The site on UPF0235 protein A1I_04385, from Rickettsia bellii, poses a problem of mixed chemistry. Leucines, isoleucines and aromatic residues lie among acidic, basic and amide side chains, spread over helices and loops. A binder has to cover nonpolar surface without leaving the neighboring polar groups cut off from both water and a bonding partner.

The target sequence is: MKFFVYNPLLKTASLNIKVKAAAKSNDIKEFIIINDVLHLKLSIKAHAQQGKANEEIINFLAKEWQLLRSNLEITKGHTNSLKTILIKNIDEEYLNLILKPYIK

The starting design, a helical minibinder of 90 residues, is: NLLTDAELESLMAMARGKVQSNAEAFDAGVDTGDIDASINADMKELRALAKAVAAKGGDDEKGLAEVIKGLVRRLKSLRSRVRERARRQQ

This is the structural model for those sequences.
Amino acid sequence: MKFFVYNPLLKTASLNIKVKAAAKSNDIKEFIIINDVLHLKLSIKAHAQQGKANEEIINFLAKEWQLLRSNLEITKGHTNSLKTILIKNIDEEYLNLILKPYIK
Amino acid sequence: NLLTDAELESLMAMARGKVQSNAEAFDAGVDTGDIDASINADMKELRALAKAVAAKGGDDEKGLAEVIKGLVRRLKSLRSRVRERARRQQ
């Protein structure tokens, strides 16, 4: 079971997340299994209206993981708590390094 | 003299690579004195880079400088772990 799907040809990763909007704080939690797929749990203060939660997710993750905002994109689940993030221009080893604290 | 998209990505990949290399050396049990020296050299280089990039004044360059400063913080955190290991070895 993989924490993300990596494409070494394009140097991209797809990461599944589960988002709790309208939370008291922005936090990255742990990986959980939903429908046999690993999702990183995330809480975001923004409410899920007109893309405000999605924008805050991108800004928050870029800051926490020292990534450029332009290298992050939500590709699935724009209006759903279950989302897929595409991370561009990333080495798999670096992504493993930054995700390690979230793996039990 | 703003950076191109390719130059931004290359500098960011190089900066991230420094964090990765030191983390890998720590996990592999490389001599703590050697890792401490490597981290200090890399932090000095990354601080100079963040200043140079920020001085260009563009929005993308400011964003890159902030990313680099975040990577310096990651190196500081790793250096703390290196020094704790060194203390336990005395």

Every structure and every effect on binding described here comes from computation, not experiment. Each candidate adds one mutation to the baseline, the best design so far, and is judged against it.

The first candidate is R74T, in binder helix 3. The starting design has no reliably modelled placement on the target, so R74 cannot be assigned a partner. The prediction is that R74T weakens binding. The variant does not settle into a clear position either, so contacts cannot explain the cost of trading a long cationic side chain for a short polar one. R74 stays.

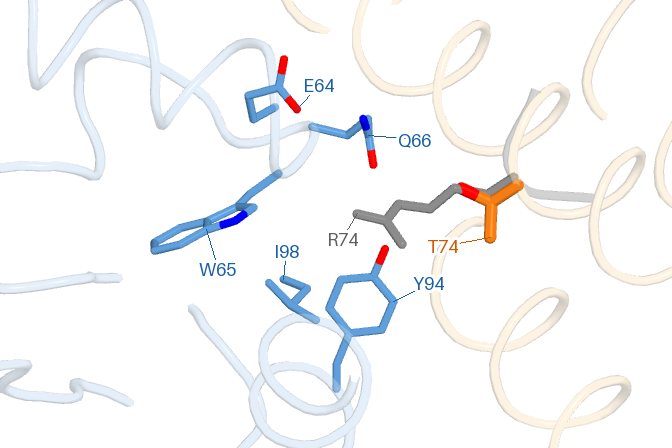
R74T is shown with target residues E64, W65, Q66, Y94 and I98, with the old side chain in gray, the new one in orange and the target residues in blue. Dashes in these pictures mark polar contacts in a single prediction; the text counts only contacts that most of the models share.

R16M replaces an arginine in binder helix 1, whose partners are likewise undefined, with a flexible, uncharged side chain. The takeaway for R16M is that predicted binding deteriorates. The placement remains uncertain. Loss of charge or hydrogen bonding could be responsible, but no dependable contact supports either reading, and R16 is retained.

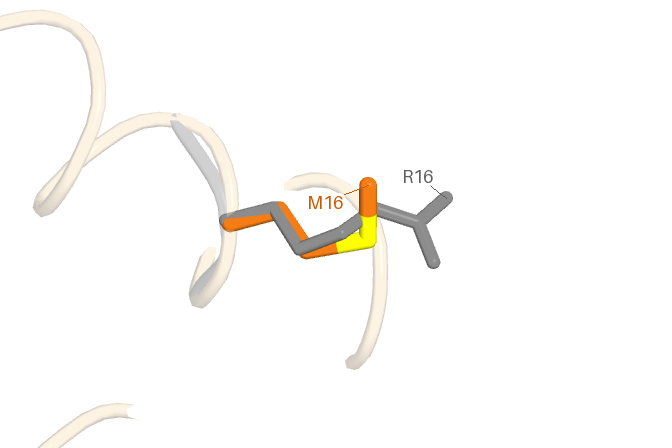
R16M is shown with the old binder overlaid on the new pose and no target residue near enough to draw.

V67S puts a hydroxyl group in place of a small hydrophobic branch in binder helix 3, again with no established contacts to start from. When introduced into this binder, V67S is predicted to impair binding to the target. No trustworthy arrangement emerges. Reduced nonpolar surface is a possible cause on general chemical grounds alone, and the mutation is dropped.

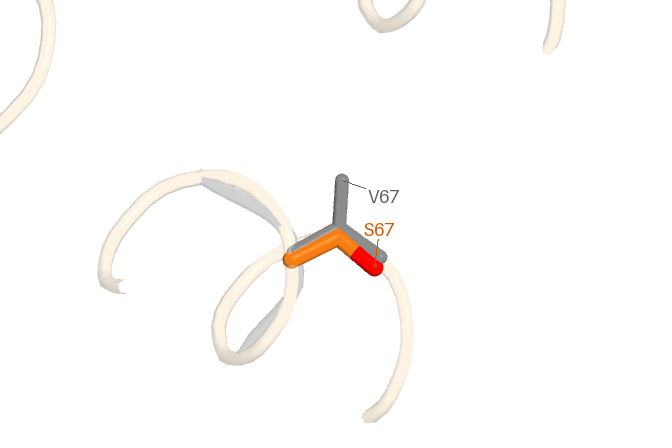
V67S is shown with the old binder superimposed on the new pose and no target residue within drawing range.

One turn along the same helix, L71N exchanges a leucine, whose contacts are also unresolved, for an amide. The computed call for L71N is that binding is down. The complex is still poorly defined. Asparagine is more polar than leucine and less suited to a helix, and either property might matter. The starting design remains the baseline.

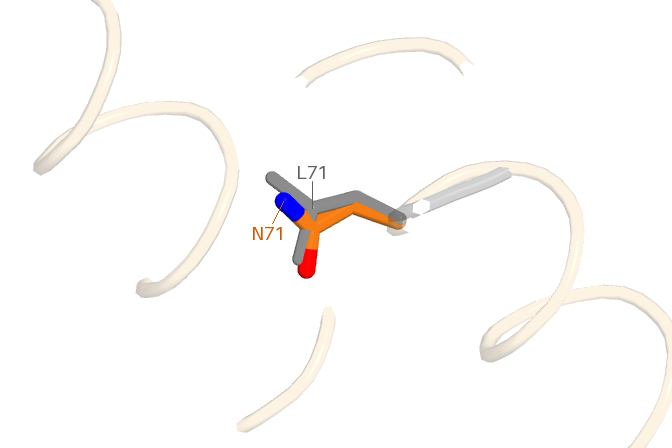
L71N is shown with the old binder laid over the new pose and no target residue close enough to include.

G63E adds an acidic side chain to binder helix 3, at a glycine with no assignable contacts. Predicted affinity for the G63E variant goes up sharply. The binder now takes a well-defined position, in which E63 rests against target L68, forms a salt bridge with target R69 and hydrogen bonds to the backbone of that arginine. The likely explanation is that glutamate matches both the charge and the backbone geometry of this spot, anchoring the helix. Replacing glycine may also steady the helix itself. G63E is carried forward.

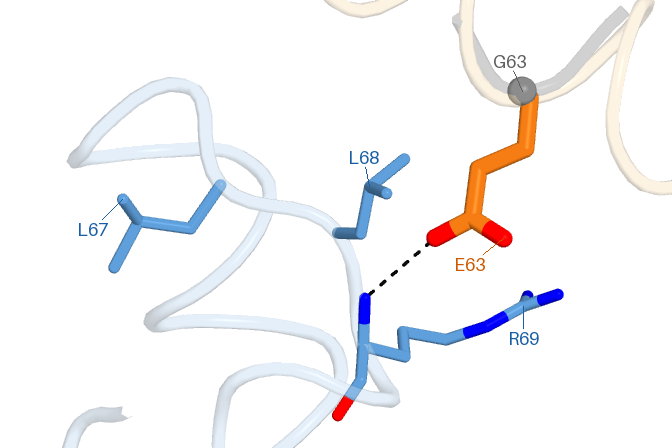
G63E is shown with target residues L67, L68 and R69.

G70Q gives a side chain to another glycine in binder helix 3, one that only grazes target Q66. The expectation from modelling is that G70Q greatly weakens binding. The binder loses its defined placement, so no contacts can be given for Q70. One plausible inference is that the helix passes too close to the target here to accommodate glutamine. G70 is kept.

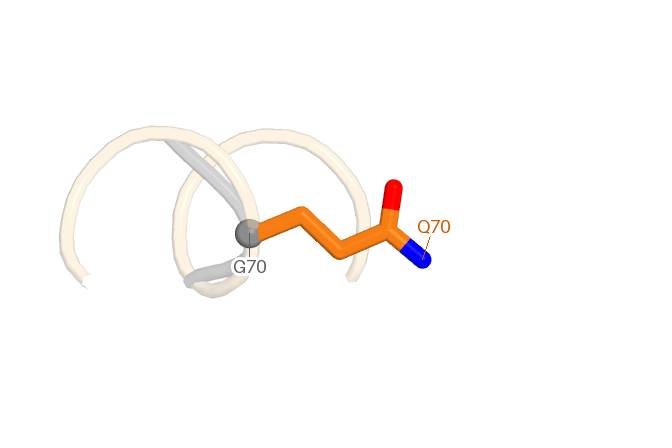
G70Q is shown with the old binder overlaid on the new pose and no target residue in drawing range.

Q20V lies in binder helix 1, where the glutamine sits against target E93 and L97. For Q20V, the takeaway is that modelled binding improves. V20 keeps the contact with E93 and meets target Y94 in place of L97, while binder R16 comes away from target L67. A compact nonpolar group probably suits the tyrosine ring and the aliphatic stem of the glutamate better than a flexible amide does. Q20V joins G63E in the baseline.

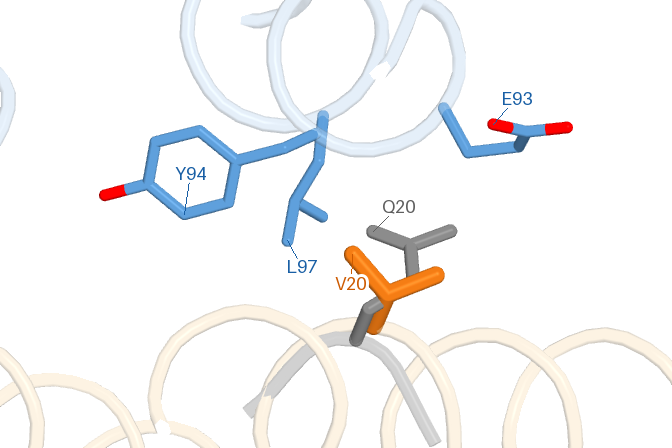
Q20V is shown with target residues E93, Y94 and L97.

Next door in the binder, V19L lengthens a side chain that just brushes target L97. Introduced into this baseline, V19L has essentially no predicted effect on binding to the target. L19 does make fuller contact with L97, but the added packing brings no clear benefit, and the contacts do not reveal why. V19 stays.

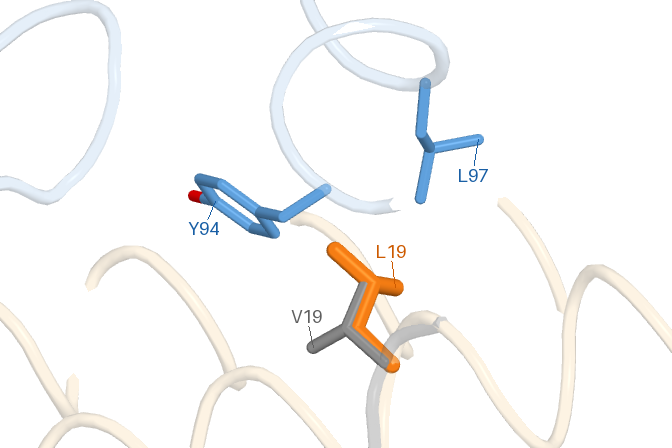
V19L is shown with target residues Y94 and L97.

L71I changes the branching of a binder leucine that now lies against target Q66 and Y94. The call for L71I is that predicted binding is about flat. I71 holds on to Q66 but gives up Y94, while binder R16 gains contact with target L67 and binder V19 with target L97. These shifts may offset one another. Together with L71N, tested on an earlier baseline, this suggests that hydrophobic character matters more here than exact shape. The baseline keeps L71.

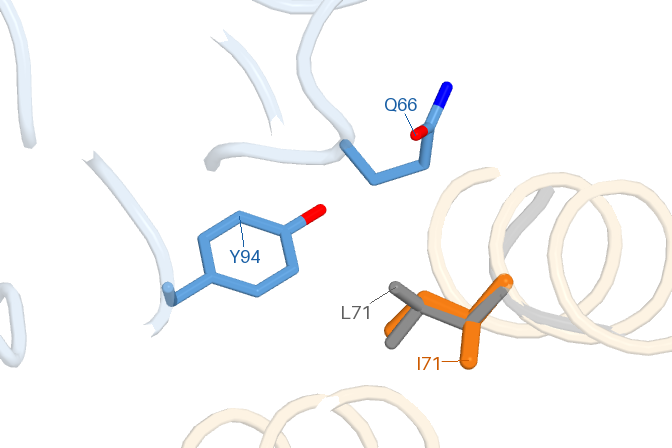
L71I is shown with target residues Q66 and Y94.

V20K places a long cationic side chain where the binder's valine meets target E93 and Y94. Predicted affinity for the V20K variant goes down steeply. K20 forms a salt bridge with target D91 and still touches E93, but both it and binder L71 lose contact with Y94. Binder V19 moves against Y94, and binder R16 against target L67. The new charge pair apparently cannot repay the disturbed packing around the tyrosine and the cost of partly desolvating a lysine. The mutation is set aside.

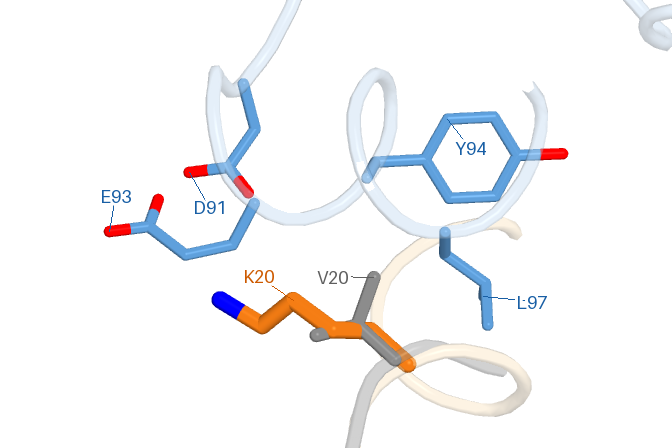
V20K is shown with target residues D91, E93, Y94 and L97.

V20F replaces the same valine, beside target E93 and Y94, with an aromatic ring. The prediction is that V20F weakens binding. F20 touches only E93, and once more binder L71 loses target Y94 as binder V19 picks it up. Since lysine and phenylalanine produce a similar rearrangement, size is a likely common cause. Valine, smaller than either and than the original glutamine, remains in place.

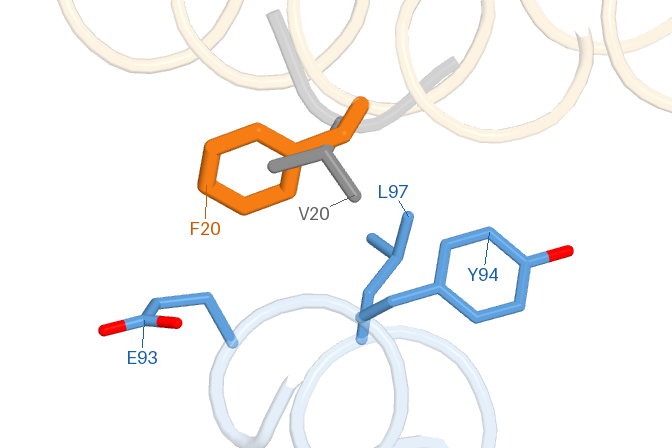
V20F is shown with target residues E93, Y94 and L97.

A23S adds a hydroxyl to an alanine in binder helix 1 that rests on target L97. The takeaway for A23S is that computed binding holds roughly steady. S23 makes only glancing contact with L97, and binder R16 gains packing against target I90. Either the alanine contact contributes little or the gain elsewhere makes up for it. A23 is retained.

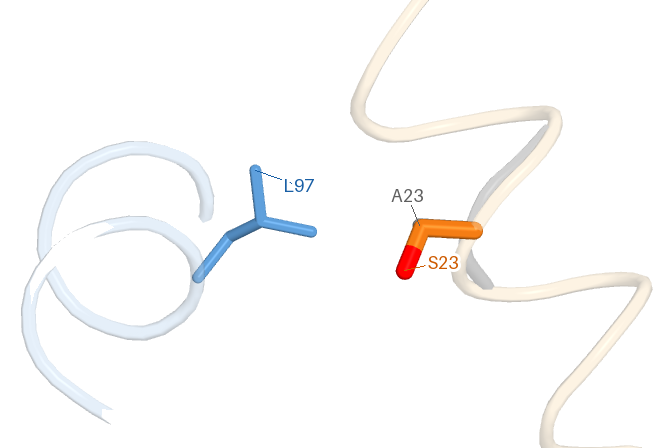
A23S is shown with target residue L97.

S21A removes a hydroxyl from binder helix 1, at a serine with no consistent partner on the target. In this binder, S21A is predicted to have no appreciable effect on binding. A21 makes no lasting contact either, which fits a position outside the interface. The baseline is unchanged.

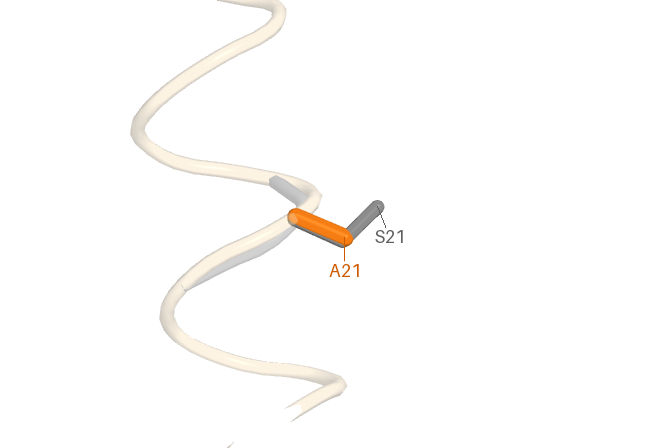
S21A is shown with no target residue near enough to draw.

M12H puts an imidazole ring in binder helix 1, where methionine lies across target L67 and L68. The call for M12H is that predicted binding is slightly up. H12 keeps the contact with L67 and adds a hydrogen bond to the backbone of target Q66. Elsewhere, binder L64 takes up packing against L68 and binder R16 forms a salt bridge with target D91, while binder E9 loses its hydrogen bond to target N71. Histidine may suit this loop by offering both a packing surface and a polar partner for the backbone, although the small gain could also arise from the surrounding adjustments. M12H is carried forward.

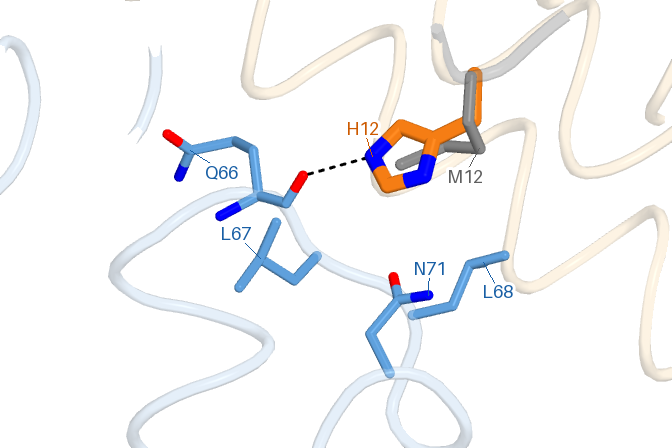
M12H is shown with target residues Q66, L67, L68 and N71.

D36E lengthens an acidic side chain in binder helix 2 that has no persistent contact with the target. Predicted affinity for the D36E variant stays about the same. E36 also finds no regular partner, so this conservative change probably leaves the interface undisturbed. It is not adopted.

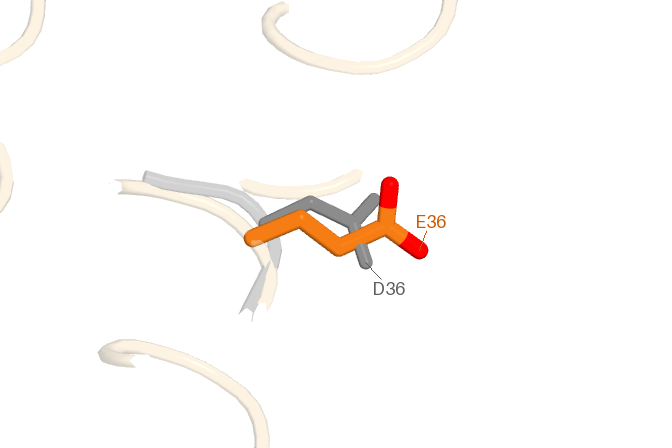
D36E is shown with no target residue close enough to include.

The best design overall carries G63E, Q20V and M12H. It has a confidently modelled interface and is predicted to bind far better than the starting design.

Its sequence is: NLLTDAELESLHAMARGKVVSNAEAFDAGVDTGDIDASINADMKELRALAKAVAAKGGDDEKELAEVIKGLVRRLKSLRSRVRERARRQQ

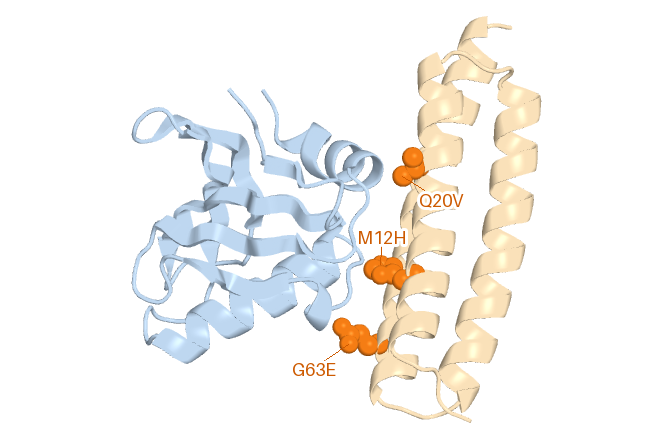
The whole final complex is shown with the target in pale blue, the binder in pale orange and the side chains changed by M12H, Q20V and G63E as orange spheres.

The predictions favor a binder that engages this target through helices 1 and 3. On helix 3, the clearest preference is for glutamate at position 63, which lies against target L68 and pairs with both the side chain and the backbone of target R69. Hydrophobic residues continue that face, with binder L64 on target L68, V67 on target Q66, and L71 on target Q66 and Y94. Isoleucine does about as well at 71. Binder R74 hydrogen bonds to target Q66 and the backbone of target E64, and lies against Q66 and target I98, which suggests a need for a long hydrogen-bond donor. Binder position 70 is best left as glycine, though glutamine is the only alternative examined.

On helix 1, the predictions favor a compact hydrophobic residue at position 20, against target E93 and Y94, and lean slightly toward histidine at 12, beside the backbone of target Q66. Arginine at binder position 16 combines a salt bridge to target D91, a hydrogen bond to the backbone of target N89 and packing against target I90 and Y94. Binder E9 and A23 add contacts with target N89 and L97, respectively. The modest changes examined at binder positions 19, 21, 23 and 36 make little predicted difference.

The models disfavor R16M, V67S, L71N and R74T, with the caveat that these comparisons come from a baseline with no reliable placement. The firmer warnings are against glutamine at binder position 70 and a long or bulky side chain at 20, even one that gains a salt bridge.